# Mutating an antibody Fv against a viral terminase

One arginine stood out on the mostly helical site of the target, a terminase from a viral metagenome. Both chains of the starting antibody Fv reached it, VH through hydrogen bonds and VL through a salt bridge. All structures and binding effects described here were computed, not measured.

Target sequence: MATDSYTYGLSREEGQRLLVYRRALSAARTLLPHSPATHEVTAALSLALLDLLNLRDERRRDESRHQEEEHVEAMREEASRG

Starting design: VH: QVQLKESGPGLVAPSQSLSITCTVSGFSLTSYSVNWVRQPPGKGLEWLGMILGNGGTAYNSALKSRLSISKDNSKSQVFLKMNSLHTDDTARYYCARNQTFGLGYWGQGTTLTVSS VL: DIQMTQSPASLSASVGETVTITCRASGNIYNFLAWYQQKQGKSPQLLVYYSDALEDGVPSRFSGSGSGTQYSLKINSLQPEDFGSYYCQHSLGLRLTFGGGTKLEIK

Folding the sequences together gives this model.
């Protein structure tokens, strides 16, 4: 069940939080089909999922920016030779 | 790098209103929830409320009649407003960002003293 | 509304000892519980989330446990830098409630 964050394209932090989220989701699915707390559990899980997805999206944007910066630097080095 | 910083008036008279600003950097307010927490001198932490990325709000039920949380996403600012101040509202006020199942990032806090 | 009762309110212990701080919720919080450390004059810092998951960078001598209405934070081999105040907080739903805190003093 546990997965390496690199294996799924996730940072270490993303991977650890995903594993905890999956535990929480699994517990919710087995415990509360008709509980008065179903709405509160659902809200807490929804907020946690949004935070996790946003953490992943911020990392992807940072990686894309870094790749573009490397491309621009390579183009500048080629131009300076010519 | 995620940072939050509170700023407020420092000293306010009873019955007046409070406005404290949380200025954030390193993340978008449309993506994350920001919470307000206060701590009276020598006492524990008290959650006041939060504003979600989409603008929805939730409040401590004991204080909700006096609280309003809003934000300006383009300025990266979250606002706490509290009406009808009492001396019991004297506290350090923090803003903090959610991070899956907890408040992972906190500002340094700003002190409000309510005194005549 | 779910209330959090934290005990003990204060605790004095020696370096190297193991201490346990407890929180009781007035209703089931389904492991939606976090622990925070606050050193004198500083902002709180998250230690544990979802009852037992350690925040990145927190020493492994800290551990959280519990389920239902009863939760604990354990600090093994207490170090001088561990003194300060500790708070639990439930995060069930969209309303959050802190426990009353525990002041940990090093003898």
């Amino acid at each position: 069940m546990a997965t390496d964050s690199y294996t799924y394209g996730l940072s270490r932090e993303e991977g650890q939080r995903l594993l905890v989220y999956r535990r929480a989701l699994s517990a919710a699915r087995t415990l509360l089909p008709h509980s008065p707390a179903t709405h509160e559990v659902t809200a807490a899980l929804s907020l946690a999922l949004l935070d996790l997805l946003n953490l992943r999206d911020e990392r992807r944007r940072d990686e894309s920016r870094h790749q573009e910066e490397e491309h621009v630097e390579a183009m500048r080095e080629e131009a300076s030779r010519g | 790098q995620v940072q939050l910083k509170e700023s407020g008036p420092g000293l306010v008279a009873p019955s007046q209103s409070l406005s404290i600003t949380c200025t954030v950097s390193g993340f978008s307010l449309t993506s994350y929830s920001v919470n307000w927490v206060r701590q009276p001198p020598g006492k524990g932490l008290e959650w006041l409320g939060m504003i979600l990325g989409n603008g929805g709000t939730a409040y401590n039920s004991a204080l909700k009649s006096r609280l309003s949380i809003s934000k300006d996403n383009s300025k990266s600012q979250v606002f706490l407003k509290m009406n009808s101040l009492h001396t019991d509202d004297t506290a350090r006020y923090y803003c903090a960002r959610n991070q899956t199942f907890g408040l992972g990032y906190w500002g340094q806090g700003t002190t409000l003293t309510v005194s005549s | 509304d779910i209330q959090m009762t934290q005990s003990p309110a204060s605790l004095s212990a020696s370096v190297g000892e193991t201490v346990t701080i407890t929180c009781r919720a007035s209703g089931n919080i389904y492991n939606f519980l976090a622990w925070y450390q606050q050193k004198q004059g500083k902002s709180p810092q998250l230690l544990v989330y979802y009852s037992d998951a350690l925040e990145d960078g927190v020493p492994s001598r800290f551990s959280g446990s519990g389920s239902g209405t009863q939760y604990s934070l354990k600090i093994n081999s207490l170090q001088p830098e561990d003194f300060g105040s500790y708070y639990c907080q439930h995060s069930l739903g969209l309303r959050l409630t802190f426990g009353g805190g525990t002041k940990l003093e090093i003898k």

Numbering runs sequentially along each chain, without an antibody scheme. Binder residues are labelled VH or VL, and unlabelled residues belong to the target.

That arginine was Arg17. Beside it lay a hydrophobic surface spanning two helices, including Val20, Ala24, Val41, Leu45 and Ala48, which the Fv covered with aromatic side chains. Farther along the second helix, VH met the polar residues Asp51, Asn54 and Glu58.

## VL Y49W and VL Y50W

The variant combining VL Y49W and VL Y50W was predicted to bind far worse than the starting design. VL Tyr49, a framework residue, had rested against Arg17 and Val20, while VL Tyr50 in CDR-L2 covered Val20, Arg23 and Ala24. Adjacent tryptophans may have crowded this helix, but no reliable pose emerged to confirm it.

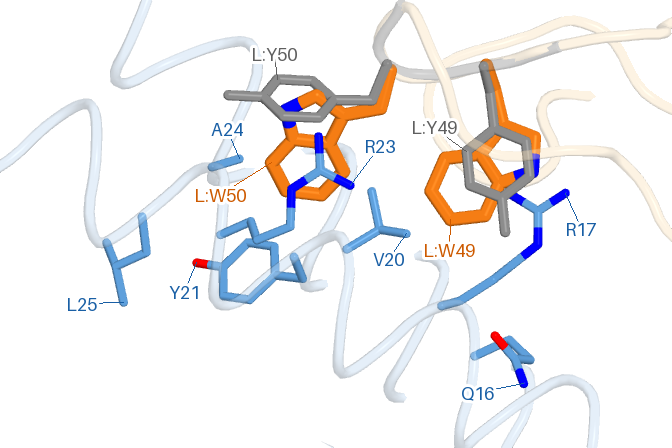
VL Y49W and VL Y50W laid onto the earlier pose near Arg17, Val20, Arg23 and Ala24, with old side chains gray, new ones orange and target residues blue. Throughout, dashed lines are the polar contacts of just the one model drawn; the discussion ignores those that don't recur across predictions.

## VH T100H and VL Y30D

Together, VH T100H and VL Y30D made predicted binding much worse. In CDR-H3, VH Thr100 had fitted against Arg17 and Ala48, its backbone hydrogen bonding to Arg17 and Asp51. In CDR-L1, VL Tyr30 had touched Ala37 and Val41. The variant could not be placed with confidence. A bulkier ring in a tight space or a charge on a nonpolar patch could each have been responsible.

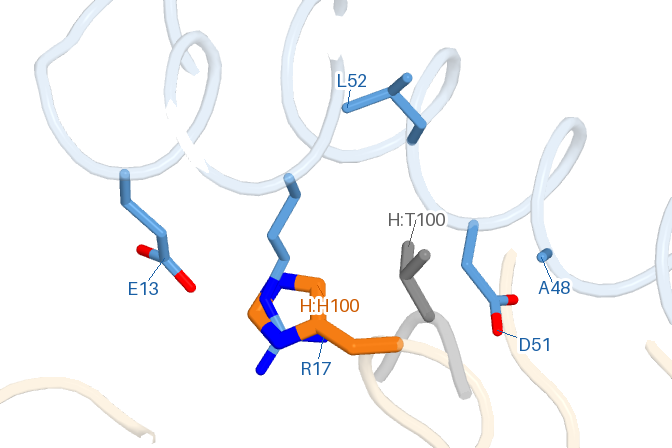
VH T100H overlaid on the earlier pose, near Arg17, Ala48 and Asp51.

## VL Y49D

With VL Y49D, the Fv was predicted to bind far worse. Aspartate could in principle pair with Arg17, but it lacks the broad ring that had lain against that arginine and Val20. The bound arrangement became uncertain, suggesting that charge was a poor substitute for packing here.

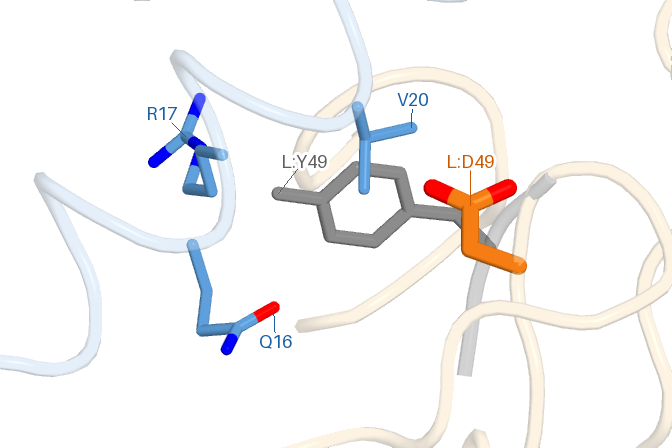
VL Y49D with Gln16, Arg17 and Val20.

## VL Y50N

VL Y50N led to much worse predicted binding and no dependable model of the complex. Asparagine is short and polar, so it probably could not cover Val20, Ala24 and the long side chain of Arg23 as tyrosine had.

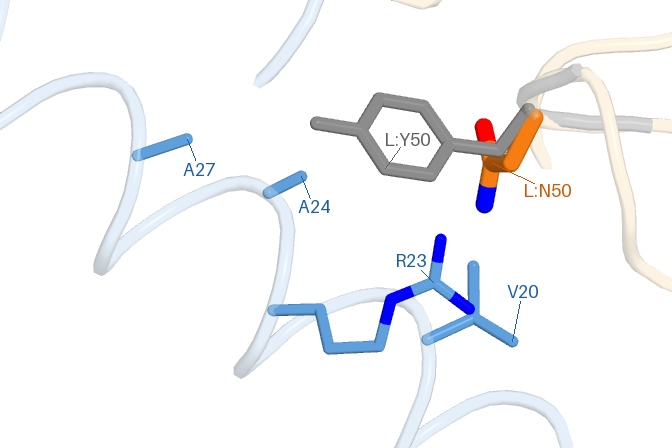
VL Y50N superimposed on the earlier pose beside Val20, Arg23, Ala24 and Ala27.

## VL F32V

The VL F32V variant was predicted to bind far worse. VL Phe32 in CDR-L1 had spread across Val41, Ala44 and Leu45. Valine kept the hydrophobic character but has much less reach, which may explain why no convincing pose was found.

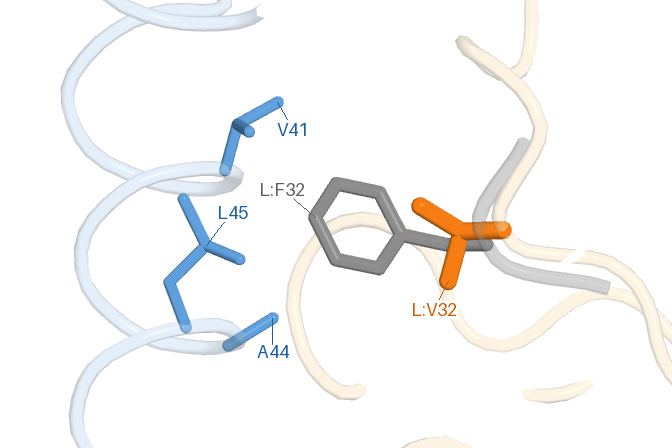
VL F32V with Val41, Ala44 and Leu45.

## VL L94I

Predicted binding was about the same after VL L94I. The leucine in CDR-L3 had touched Ala43, whereas isoleucine touched Leu47, one helical turn away. Trading one nonpolar contact for another apparently brought no advantage, and the starting design remained the best design so far.

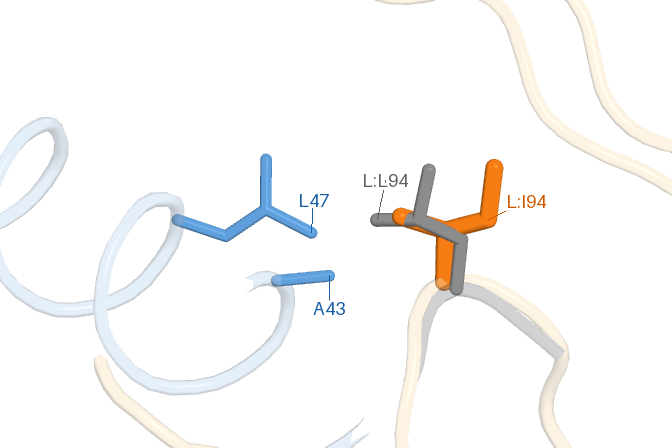
VL L94I with Ala43 and Leu47.

## VL Y50W

On its own, VL Y50W was predicted to bind far worse, so the earlier tryptophan pair had not needed VL Y49W to suffer a large loss. The new contacts could not be established. Taken with the asparagine result, this suggested that the surface of Val20, Arg23 and Ala24 suited a side chain of tyrosine's size and shape.

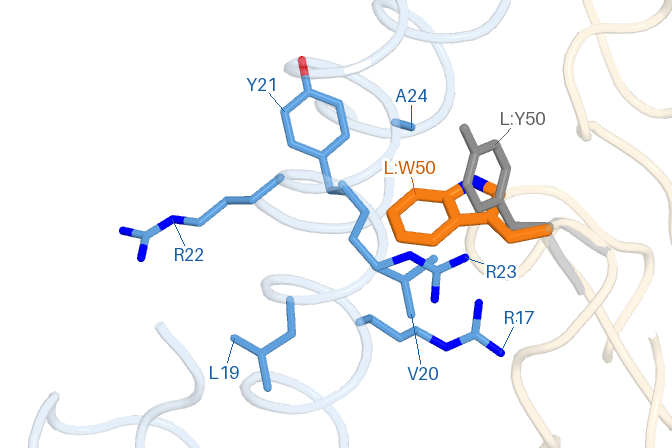
VL Y50W placed on the earlier pose near Val20, Arg23 and Ala24.

## VL Y50F and VL E55W

Pairing VL Y50F with VL E55W gave a variant predicted to bind much worse, with no trustworthy pose. Phenylalanine removed only the hydroxyl from the ring facing Val20, Arg23 and Ala24. Tryptophan removed the CDR-L2 carboxylate that had formed a salt bridge with Arg17. The latter was the more drastic chemical change, but their effects were not separated.

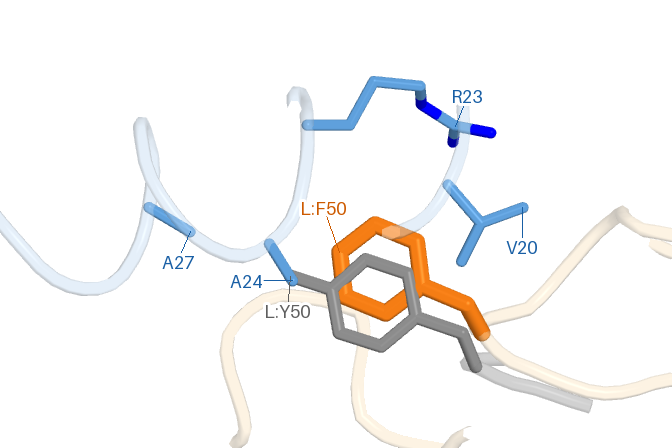
VL Y50F with Val20, Arg23, Ala24 and Ala27.

## VH F101Y

VH F101Y sharply worsened predicted binding. VH Phe101 in CDR-H3 had bridged both helices, nestled among Val20, Tyr21, Ala24, Leu45 and Ala48. An added hydroxyl would need room and a hydrogen bond partner, and this largely nonpolar pocket may have offered neither. The modelled complex was too uncertain to check.

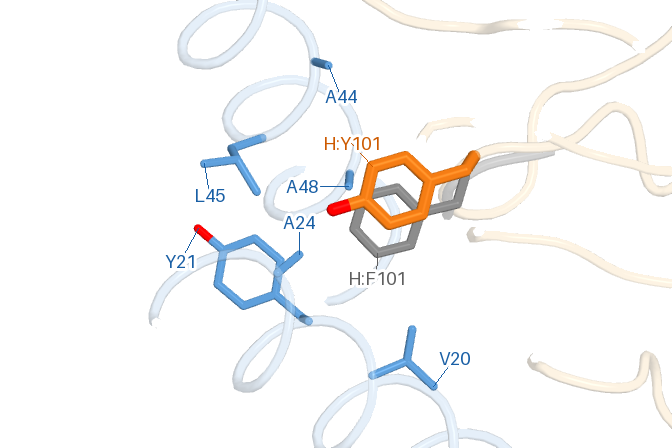
VH F101Y laid onto the earlier pose among Val20, Tyr21, Ala24, Leu45 and Ala48.

## VL F32L and VL Y50V

The Fv carrying VL F32L and VL Y50V was predicted to bind far worse and could not be positioned reliably. Smaller aliphatic groups replaced the rings over Val41, Ala44 and Leu45 on one helix and Val20, Arg23 and Ala24 on the other. Reduced coverage was a plausible cause, though neither mutation could be singled out.

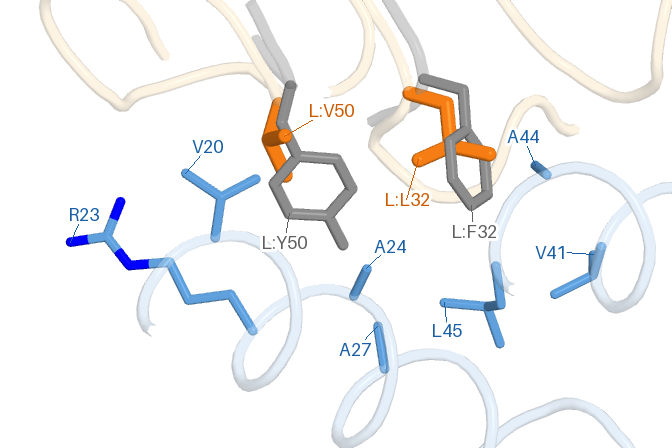
VL F32L and VL Y50V with Val20, Arg23, Ala24, Val41, Ala44 and Leu45.

## VH L52Q

The VH L52Q variant was predicted to bind better and became the best design so far. VH Leu52 in CDR-H2 had only grazed Leu47, and glutamine made no lasting contact with the target. Elsewhere, VH Tyr32 gained packing against Asp51, while the backbone hydrogen bonds from VH Gln99 to Arg17 and from VH Thr100 to Asp51 disappeared. These contacts did not explain the improvement.

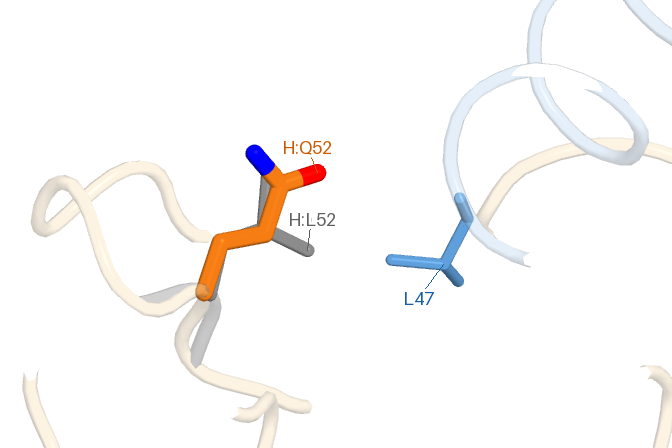
VH L52Q with Leu47.

## VH F101I and VL F32Y

Added to the VH L52Q design, VH F101I and VL F32Y made predicted binding far worse. Isoleucine took away the flat ring between the helices, and tyrosine added a hydroxyl to the ring facing Val41, Ala44 and Leu45. Either might have disturbed the hydrophobic packing, but neither was tried alone and the pose was unresolved.

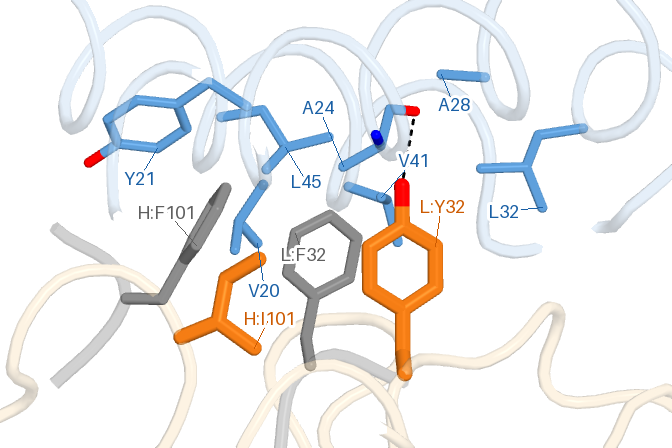
VH F101I and VL F32Y with Val20, Tyr21, Ala24, Val41 and Leu45.

## VH Q99E

With VH Q99E, the variant was predicted to bind much worse than the best design so far. VH Gln99 in CDR-H3 had leaned against Arg17 and hydrogen bonded to it. Glutamate might seem a natural partner for arginine, yet no credible pose resulted. Repulsion from nearby Asp51, or the cost of partly burying a charge, could have outweighed the attraction.

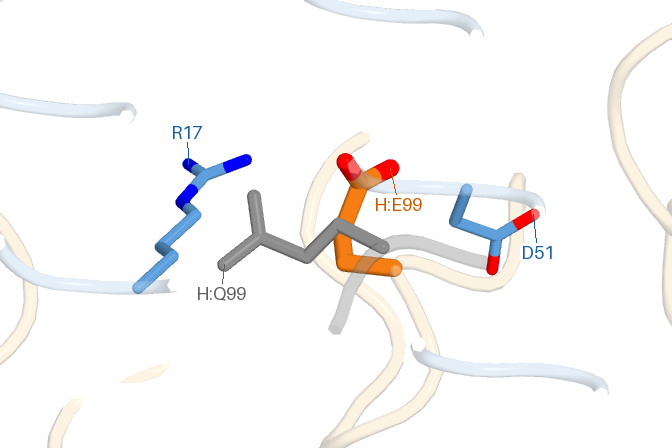
VH Q99E overlaid on the earlier pose with Arg17 and Asp51.

## VL Y50W on the VH L52Q design

Repeated with VH L52Q in place, VL Y50W was again predicted to bind far worse, leaving no well-defined complex. The distant VH mutation apparently did nothing to help the larger ring fit against Val20, Arg23 and Ala24.

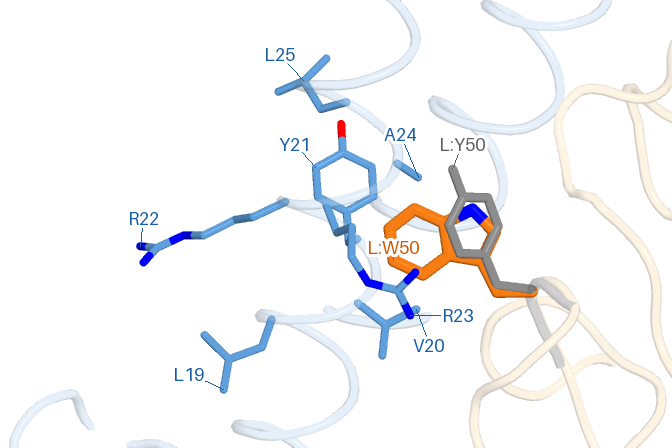
VL Y50W superimposed on the earlier pose beside Val20, Arg23 and Ala24.

## VH S31R

VH S31R improved predicted binding and was carried forward with VH L52Q. In CDR-H1, VH Ser31 had touched Asn54 and made a backbone hydrogen bond to it. Arginine kept these contacts, added a further hydrogen bond to Asn54 and reached Asp57 to form a salt bridge.

VH Thr100 also recovered its backbone bond to Asp51, while VH Tyr32 lost its packing against Asp51 and its hydrogen bond to the Leu55 backbone. The new polar contacts probably outweighed both these losses and the closeness of the positively charged Arg61.

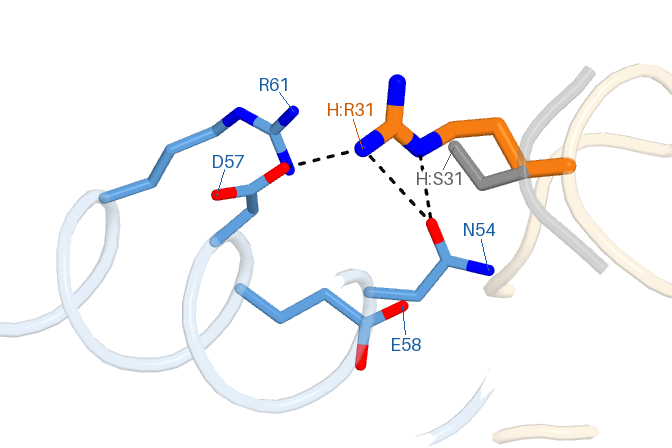
VH S31R with Asn54, Asp57, Glu58 and Arg61.

## VH A58N

VH A58N left predicted binding essentially unchanged and was not kept. Neither alanine nor asparagine at this CDR-H2 position engaged the target consistently. The backbones of VH Gln99 and VH Thr100 gained hydrogen bonds to Arg17 as VH Gln99 lost its other hydrogen bond to that residue, with no evident net benefit.

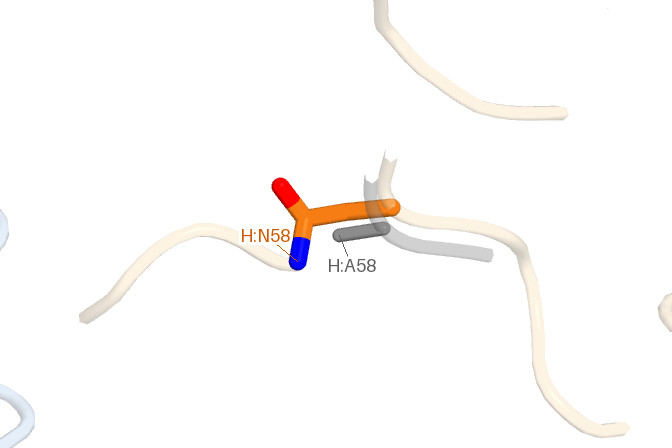
VH A58N, with no target residue close enough to be drawn.

## VH N98H and VL L96W

The variant with VH N98H and VL L96W was predicted to bind better than the best design so far, and both mutations were kept. VH Asn98 in CDR-H3 had scarcely reached Asp51, whereas histidine hydrogen bonded to it and pressed against Leu47. VL Leu96 in CDR-L3 had lacked a stable target contact, but tryptophan also reached Leu47.

Nearby, VH Gln99 gained contact with Leu55 and exchanged its hydrogen bond to Arg17 for a backbone one. VH Thr100 gained a backbone bond to Arg17, and VL Leu94 lost a contact with Leu47. The larger rings plausibly filled unused space around Leu47, although the credit belonged to the pair.

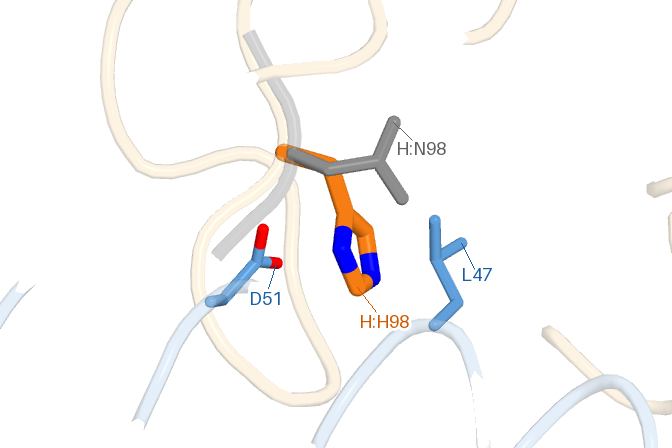
VH N98H with Leu47 and Asp51.

## VH S31R, VH L52Q, VH N98H and VL L96W combined

The best design overall carried VH S31R, VH L52Q, VH N98H and VL L96W. It was predicted to bind far better than the starting design, with moderate confidence in the modelled interface.

Final design: VH: QVQLKESGPGLVAPSQSLSITCTVSGFSLTRYSVNWVRQPPGKGLEWLGMIQGNGGTAYNSALKSRLSISKDNSKSQVFLKMNSLHTDDTARYYCARHQTFGLGYWGQGTTLTVSS VL: DIQMTQSPASLSASVGETVTITCRASGNIYNFLAWYQQKQGKSPQLLVYYSDALEDGVPSRFSGSGSGTQYSLKINSLQPEDFGSYYCQHSLGLRWTFGGGTKLEIK

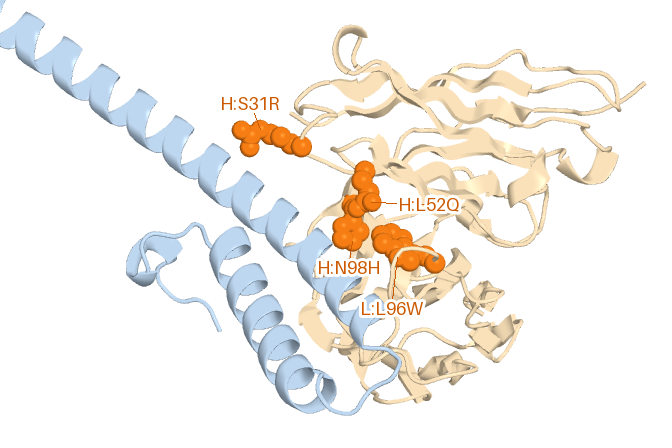
The whole final complex, with the target pale blue, the binder pale orange and the side chains that differ from the start as orange spheres.

## What this target wanted from a binder

The predictions favored keeping the aromatic core: VH Phe101 between the helices, VL Phe32 over Val41, Ala44 and Leu45, and VL Tyr49 and VL Tyr50 around Val20. At Arg17 they preferred neutral VH Gln99 to glutamate. The best design also retained VH Thr100, VL Tyr30 and the VL Glu55 salt bridge, though their individual importance was not isolated.

Predicted gains came from around this core. They favored a long, positive side chain at VH position 31 to reach Asn54 and Asp57, and VH His98 together with VL Trp96 to engage Asp51 and Leu47. Glutamine was preferred at VH position 52 for unclear reasons, while VL L94I and VH A58N were tolerated.

The predictions argued against shrinking VL Phe32, swapping VL Tyr49 or VL Tyr50 for a short polar residue, enlarging VL Tyr50 to tryptophan, or adding a hydroxyl to VH Phe101.